# Substitutions in a minibinder against *Saccharopolyspora erythraea* acylphosphatase

Target acylphosphatase sequence: MVTDAQQARLTAWVHGRVQGVGFRWWTRARALELGLAGSATNLPGNRVEVVAEGPRESCERLLEALRSPDTPGDVDHVAEQWSEPKGGLTGFVER

Starting minibinder sequence: SGEPTEEERRQVSEPALLFIGEIRYLIRKLRENRGSGLAEKYARLLRSAIRLLRILISMLKAMA

Backbone model:
């Protein structure tokens, strides 16, 4: 049996003026367009944590979007971490 | 099932309010940075925020 797409889990920490500016809504919209499950969560320290699971290429496209000039707010830096998919995520939610 | 739920409406109206606030902030930053290298950055961000707000308003109208 051949799988057509490698599944991955992306955890990205977006630093900057990214809270209270529509950033999580924007991120969710991009993730849903890409077919990704996960969440965008406000964290202390002027950060948003983005967790996305799905095809590796789609996660890479989401990461590119987070680093693009098209984001709401004012992104200073995006840290990335890749891991094995864990499952159990349905839809993409703002937290 | 044909009418949007209150939660579905909130999921559009809440970010719309955030983008209104962001637009106000960006207009102020653009004025404060007139003639500097940051002015172009804030103008780009302002155009993006306005475009996103228009999308959200269009969604709200479709829910009315």
């Amino acid at each position: 049996m051949v799988t057509d797409a490698q599944q991955a889990r992306l955890t990205a920490w977006v630093h900057g003026r990214v809270q209270g500016v529509g950033f999580r809504w924007w991120t969710r919209a991009r993730a849903l367009e890409l077919g990704l499950a996960g969440s965008a969560t406000n964290l202390p320290g002027n950060r948003v944590e983005v967790v996305a699971e799905g095809p590796r290429e789609s996660c890479e496209r989401l990461l590119e979007a987070l680093r693009s000039p098209d984001t709401p707010g004012d992104v200073d830096h995006v840290a990335e971490q890749w891991s094995e998919p864990k499952g159990g995520l349905t839809g993409f939610v703002e937290r | 099932s044909g009418e949007p739920t209150e939660e579905e409406r909130r999921q559009v109206s809440e970010p719309a309010l955030l983008f209104i606030g962001e637009i106000r902030y960006l207009i102020r930053k653009l004025r404060e940075n007139r003639g500097s290298g940051l002015a172009e950055k804030y103008a780009r961000l302002l155009r993006s925020a306005i475009r996103l707000l228009r999308i959200l308003i269009s969604m709200l109208k479709a829910m009315a």

Every judgement of binding, like every structure, came from computational prediction rather than measurement.

## L18Y/E22V/L52V

In the starting binder, L18 lay against target G20 and G22, E22 formed a salt bridge with target R17 and touched V21, and L52 rested on target W26. Carrying L18Y/E22V/L52V, the binder was predicted to interact far more weakly. No reliable pose emerged. Losing the salt bridge plausibly contributed, but the three effects could not be separated.

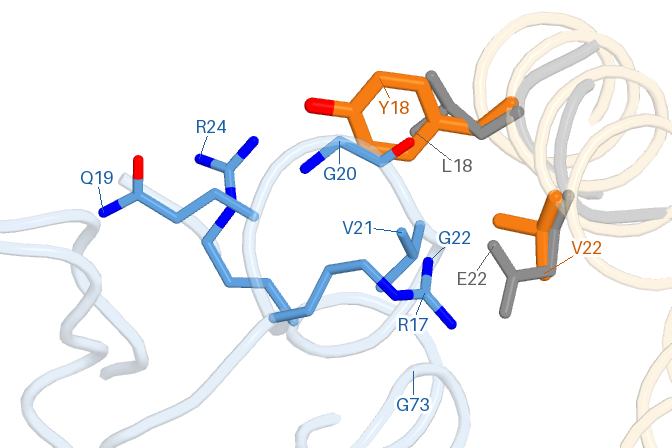
L18Y and E22V overlaid on the earlier pose near target R17, G20, V21 and G22, with old side chains gray, new ones orange and target residues blue. Dashes in these pictures mark polar contacts in a single prediction; the text counts only contacts that most of the models share.

## Y25F

Binder Y25, on the first helix, leaned against target R17. In summary, Y25F was a large predicted setback, and the mutant could not be placed with confidence. Since only the hydroxyl was removed, a polar role for that group seemed likely, although the starting contacts showed none.

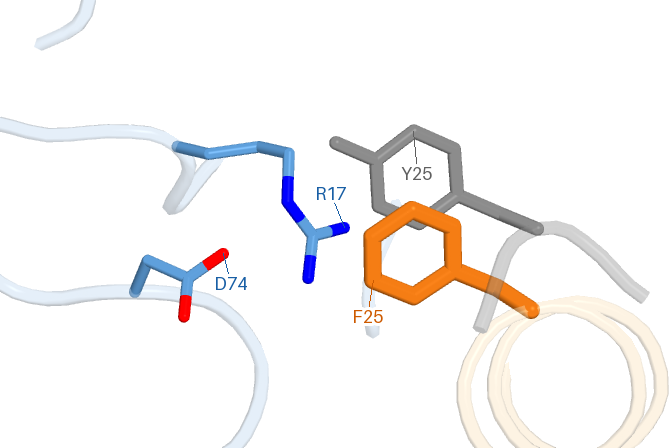
Y25F beside target R17 and D74.

## L26E

The neighbouring binder residue, L26, only grazed target R17. Introducing L26E sharply lowered the predicted affinity and left the pose uncertain. So slight a contact did not explain the loss; the new charge may have disturbed the binder's own packing.

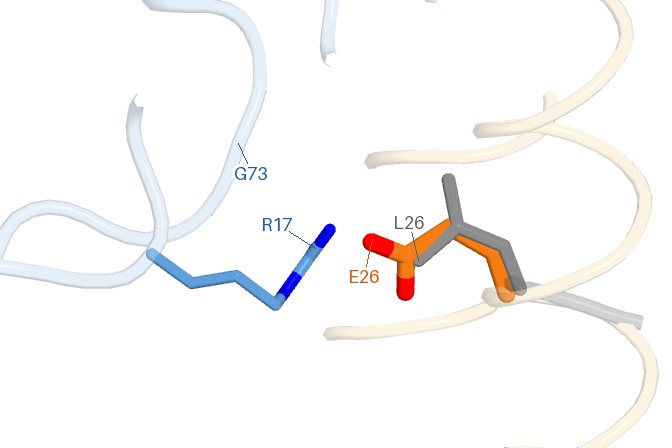
L26E overlaid on the earlier pose near target R17 and G73.

## L18R

L18R placed a long, positive side chain where the binder's leucine had met target loop residues G20 and G22. It was a heavy loss for predicted binding. No dependable complex was obtained, so repulsion from nearby target R24 remained an inference.

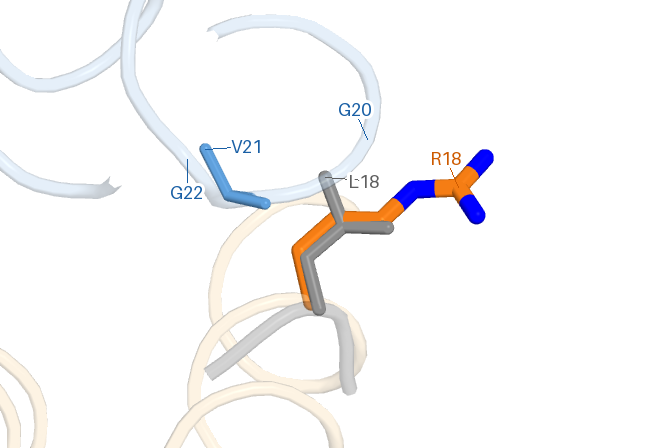
L18R beside target G20, V21 and G22.

## L18E

Here the same leucine, against target G20 and G22, was replaced by glutamate. Predicted binding was greatly enhanced, and this mutant became the working design. E18 lay along target G20 and V21, hydrogen-bonded to the G22 backbone and formed a salt bridge with R24. Glycine leaves a loop's backbone accessible, and with an arginine alongside, this site appeared to suit a carboxylate far better than a hydrophobic or positive group.

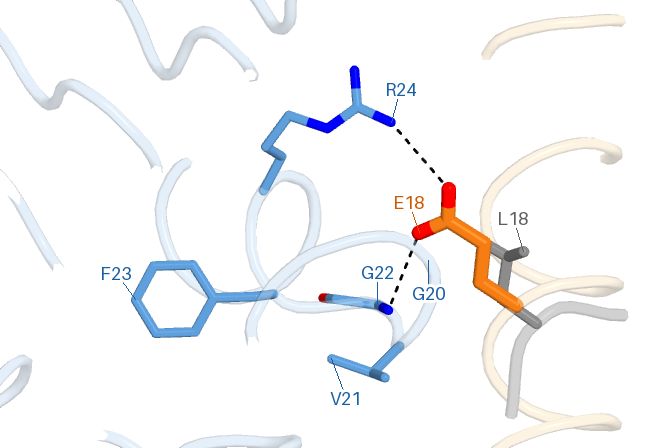
L18E beside target G20, V21, G22 and R24.

## Q11F/R28E/M59L

Binder Q11 brushed target W25 and E94, while binder R28 and M59 made no persistent contact. When Q11F/R28E/M59L was introduced into the working design, predicted binding declined steeply. F11 settled against the target's own R28, and the other two positions stayed out of contact. These contacts did not account for the decline.

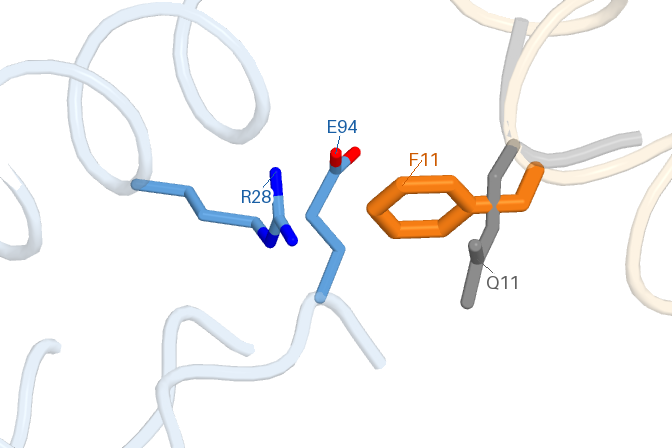
Q11F beside target R28 and E94.

## L52H

In the working design, L52 on the second helix touched target W25. Carrying L52H, the binder formed a much weaker predicted interaction. Yet H52 reached both target W25 and W26, and binder L45 gained contact with target D70. Partly burying a polar ring may have been costly in this background, but the contacts offered no clear explanation.

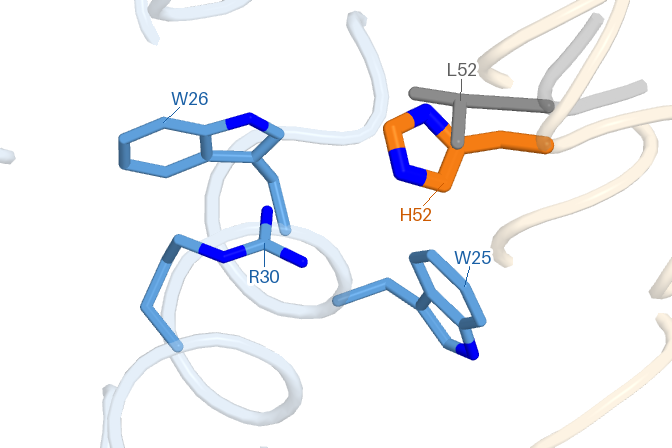
L52H beside target W25, W26 and R30.

## F19L/A43E/A49L

Binder F19 sat among target G22, W25 and P72, whereas A43 and A49 had no lasting partner on the target. F19L/A43E/A49L amounted to a major predicted setback, with no trustworthy pose. Leucine may have filled the phenylalanine's site poorly, although either alanine substitution could also have disturbed the binder's helices.

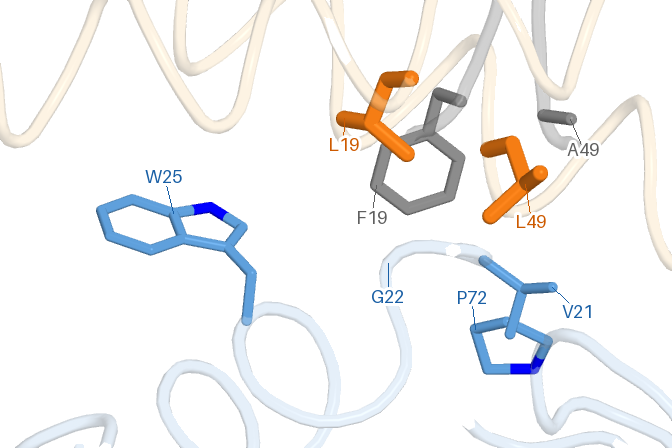
F19L and A49L with target V21, G22, W25 and P72.

## E14D/R44M/L52R

Binder E14 and R44 formed salt bridges with target R24 and D70, respectively, and binder L52 touched target W25. Introducing E14D/R44M/L52R greatly lowered the computed affinity, and the binding mode was unresolved. Shortening the acid and removing the arginine put both bridges at risk, but no substitution could be blamed individually.

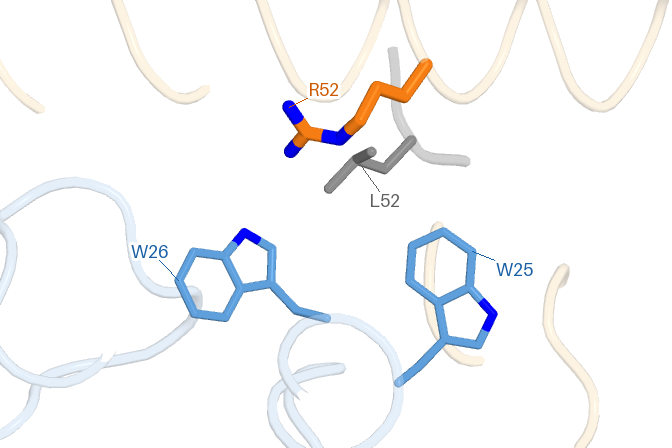
L52R overlaid on the earlier pose near target W25 and W26.

## F19W/E22K/Y25L

Binder F19 contacted target G22, W25 and P72. Binder E22 paired with target R17, touched V21 and hydrogen-bonded to the G73 backbone, while binder Y25 lay on R17 and now hydrogen-bonded to target D74. F19W/E22K/Y25L was a severe loss for predicted binding. No credible pose remained; reversing the charge opposite R17 was one likely contributor.

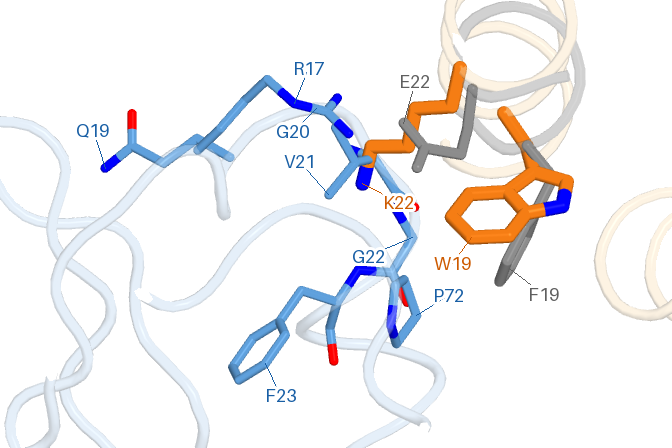
F19W and E22K overlaid on the earlier pose near target R17, V21, G22 and P72.

## E18D/L45K/R51Q

Here E18D/L45K/R51Q was examined. Binder E18 had engaged the target's G20–G22 loop and R24, L45 had skimmed target P69 and T71, and R51 had no stable contact. Predicted binding was enhanced, and all three substitutions entered the working design.

D18 still touched target G20 and V21 but lost the hydrogen bond and salt bridge. K45 hydrogen-bonded to the backbone of target P69, T71 and G73. A lysine ammonium group can donate to several carbonyls at once, which may have outweighed the losses at position 18, although L45K was not tested alone.

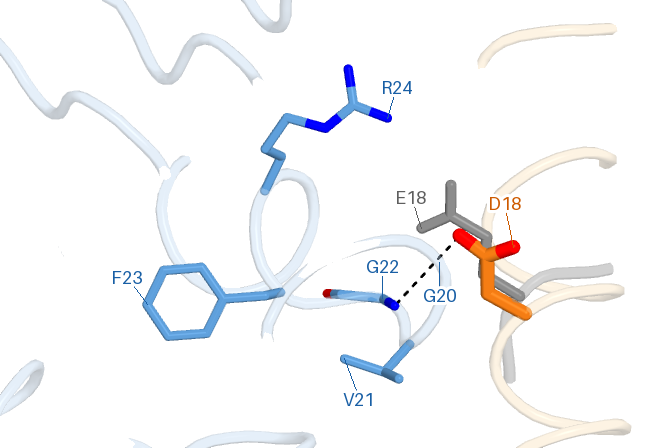
E18D beside target G20, V21, G22 and R24.

## L56Y

Binder L56 rested on target W25. When L56Y was introduced into the working design, modelled binding declined sharply. Y56 scarcely reached W25, and binder F19 and L52 both lost contact with it, although D18 gained contact with target G22. The larger ring apparently disrupted the hydrophobic cluster around the tryptophan.

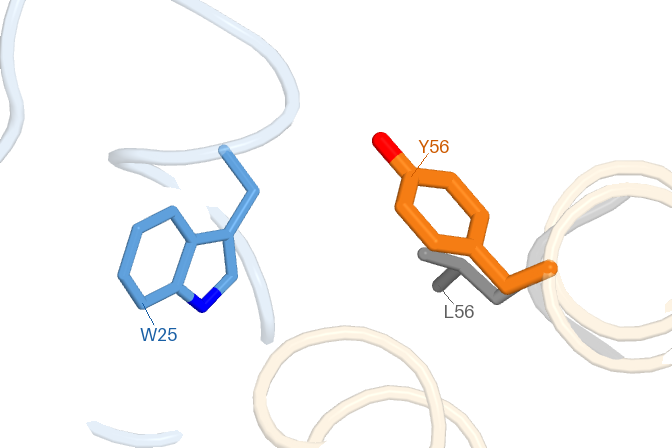
L56Y beside target W25.

## P15D/A39E/K45R

Binder P15 lay on target W25, A39 had no regular contact, and K45 held the backbone of target P69, T71 and G73. Carrying P15D/A39E/K45R, the binder was predicted to interact more weakly than the working design.

D15 retained contact with W25 but approached the like-charged target E94. R45 kept only the G73 hydrogen bond, came close to the positive target R17, and paired with target D74, which binder K41 released. These costs seemingly outweighed new links from binder Q11 to target E94 and from binder D18 to target R24.

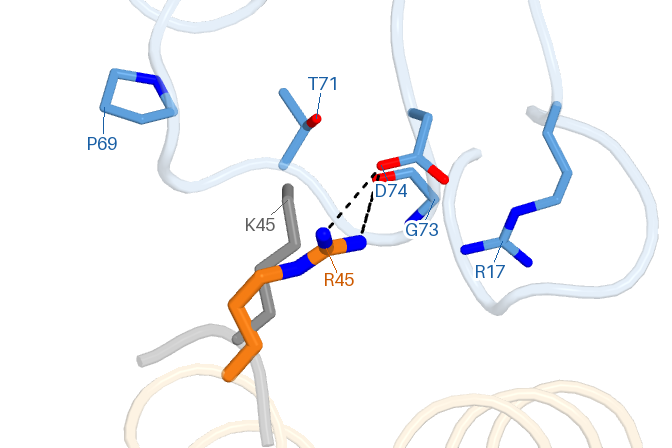
K45R beside target R17, P69, T71, G73 and D74.

## L56W

L56W enlarged the binder leucine that rested on target W25. Overall, it was a large predicted setback. Binder W56 and M59 both touched W25, but L52 shifted from it to target W26, and F19 lost target P72. As with tyrosine, added bulk at position 56 appeared to displace other interface residues.

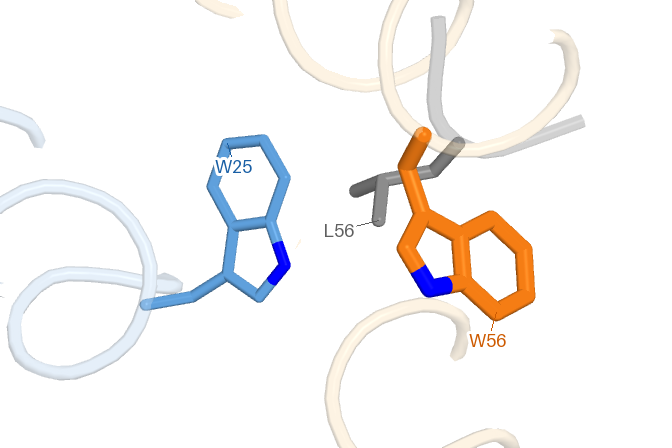
L56W beside target W25.

## D18Y/R44E/L56M

Binder D18 touched target G20 and V21, R44 paired with target D70, and L56 met target W25. Introducing D18Y/R44E/L56M greatly reduced the expected affinity. Y18 covered target G20 through G22 but offered no negative charge, and E44 faced the like-charged D70. M56 stayed on W25 while binder L52 lost it. Poorer charge complementarity was a likely, though unisolated, cause.

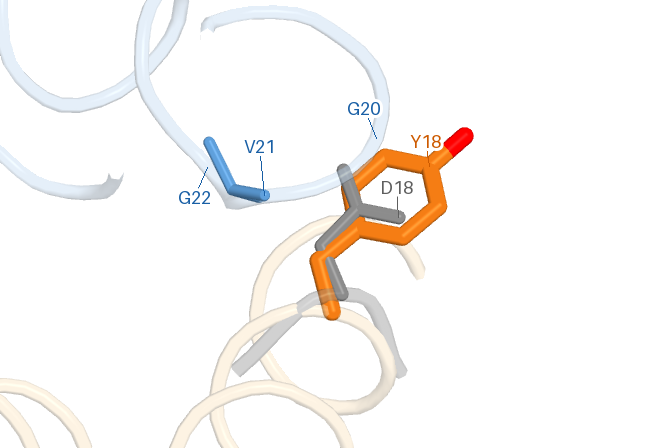
D18Y beside target G20, V21 and G22.

## D18E/S48N/L52H

Binder D18 lay against target G20 and V21, S48 had no sustained contact, and L52 touched target W25. D18E/S48N/L52H was a gain for predicted binding and was retained.

E18 recovered its hydrogen bond to the target G22 backbone and its salt bridge with R24. N48 hydrogen-bonded to target D70, H52 spanned target W25 and W26, and binder I55 joined the contacts on W25. Because L52H alone had fared badly with the same tryptophan contacts, either the other substitutions offset its cost or the altered background accommodated it better.

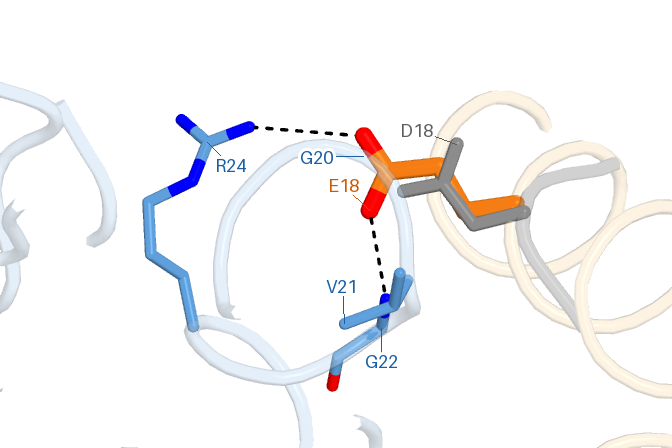
D18E beside target G20, V21, G22 and R24.

## L18E/L45K/S48N/R51Q/L52H

The last mutant, with these five net substitutions, was the best overall and was predicted to bind far better than the starting design, with a confidently modelled interface.

Final sequence: SGEPTEEERRQVSEPALEFIGEIRYLIRKLRENRGSGLAEKYARKLRNAIQHLRILISMLKAMA

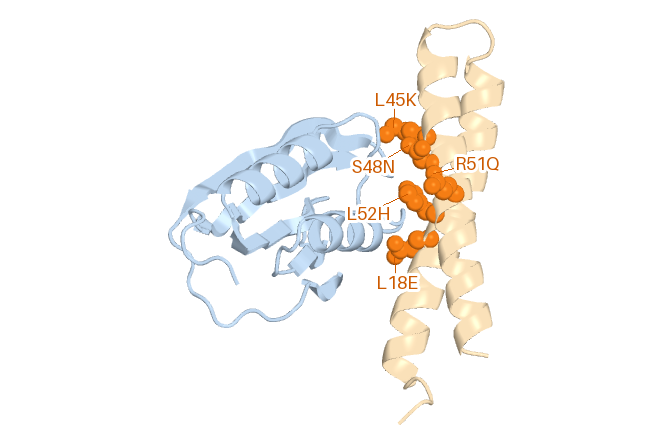
The final complex, with the target pale blue, the binder pale orange and side chains differing from the start as orange spheres.

On the binder's first helix, the predictions favored glutamate at position 18, reaching the target's G20–G22 loop and R24; this was the only gain traced to a single substitution. They also favored keeping Y25, hydroxyl included, against target R17, with L26 beside it. Support for an acid at 22 opposite R17, and phenylalanine at 19 between target W25 and P72, came from contacts and combined mutants.

On the second helix, the favored design met the target's P69–D74 loop with hydrogen-bond donors: K41 for D74, R44 and N48 for D70, and K45 for the backbone. Target W25 was surrounded by binder P15, F19, H52, I55 and L56, with the histidine favored only in combination. The predictions argued against aromatic bulk at position 56, arginine at 18 and, less directly, like charges facing target R17, D70 or E94.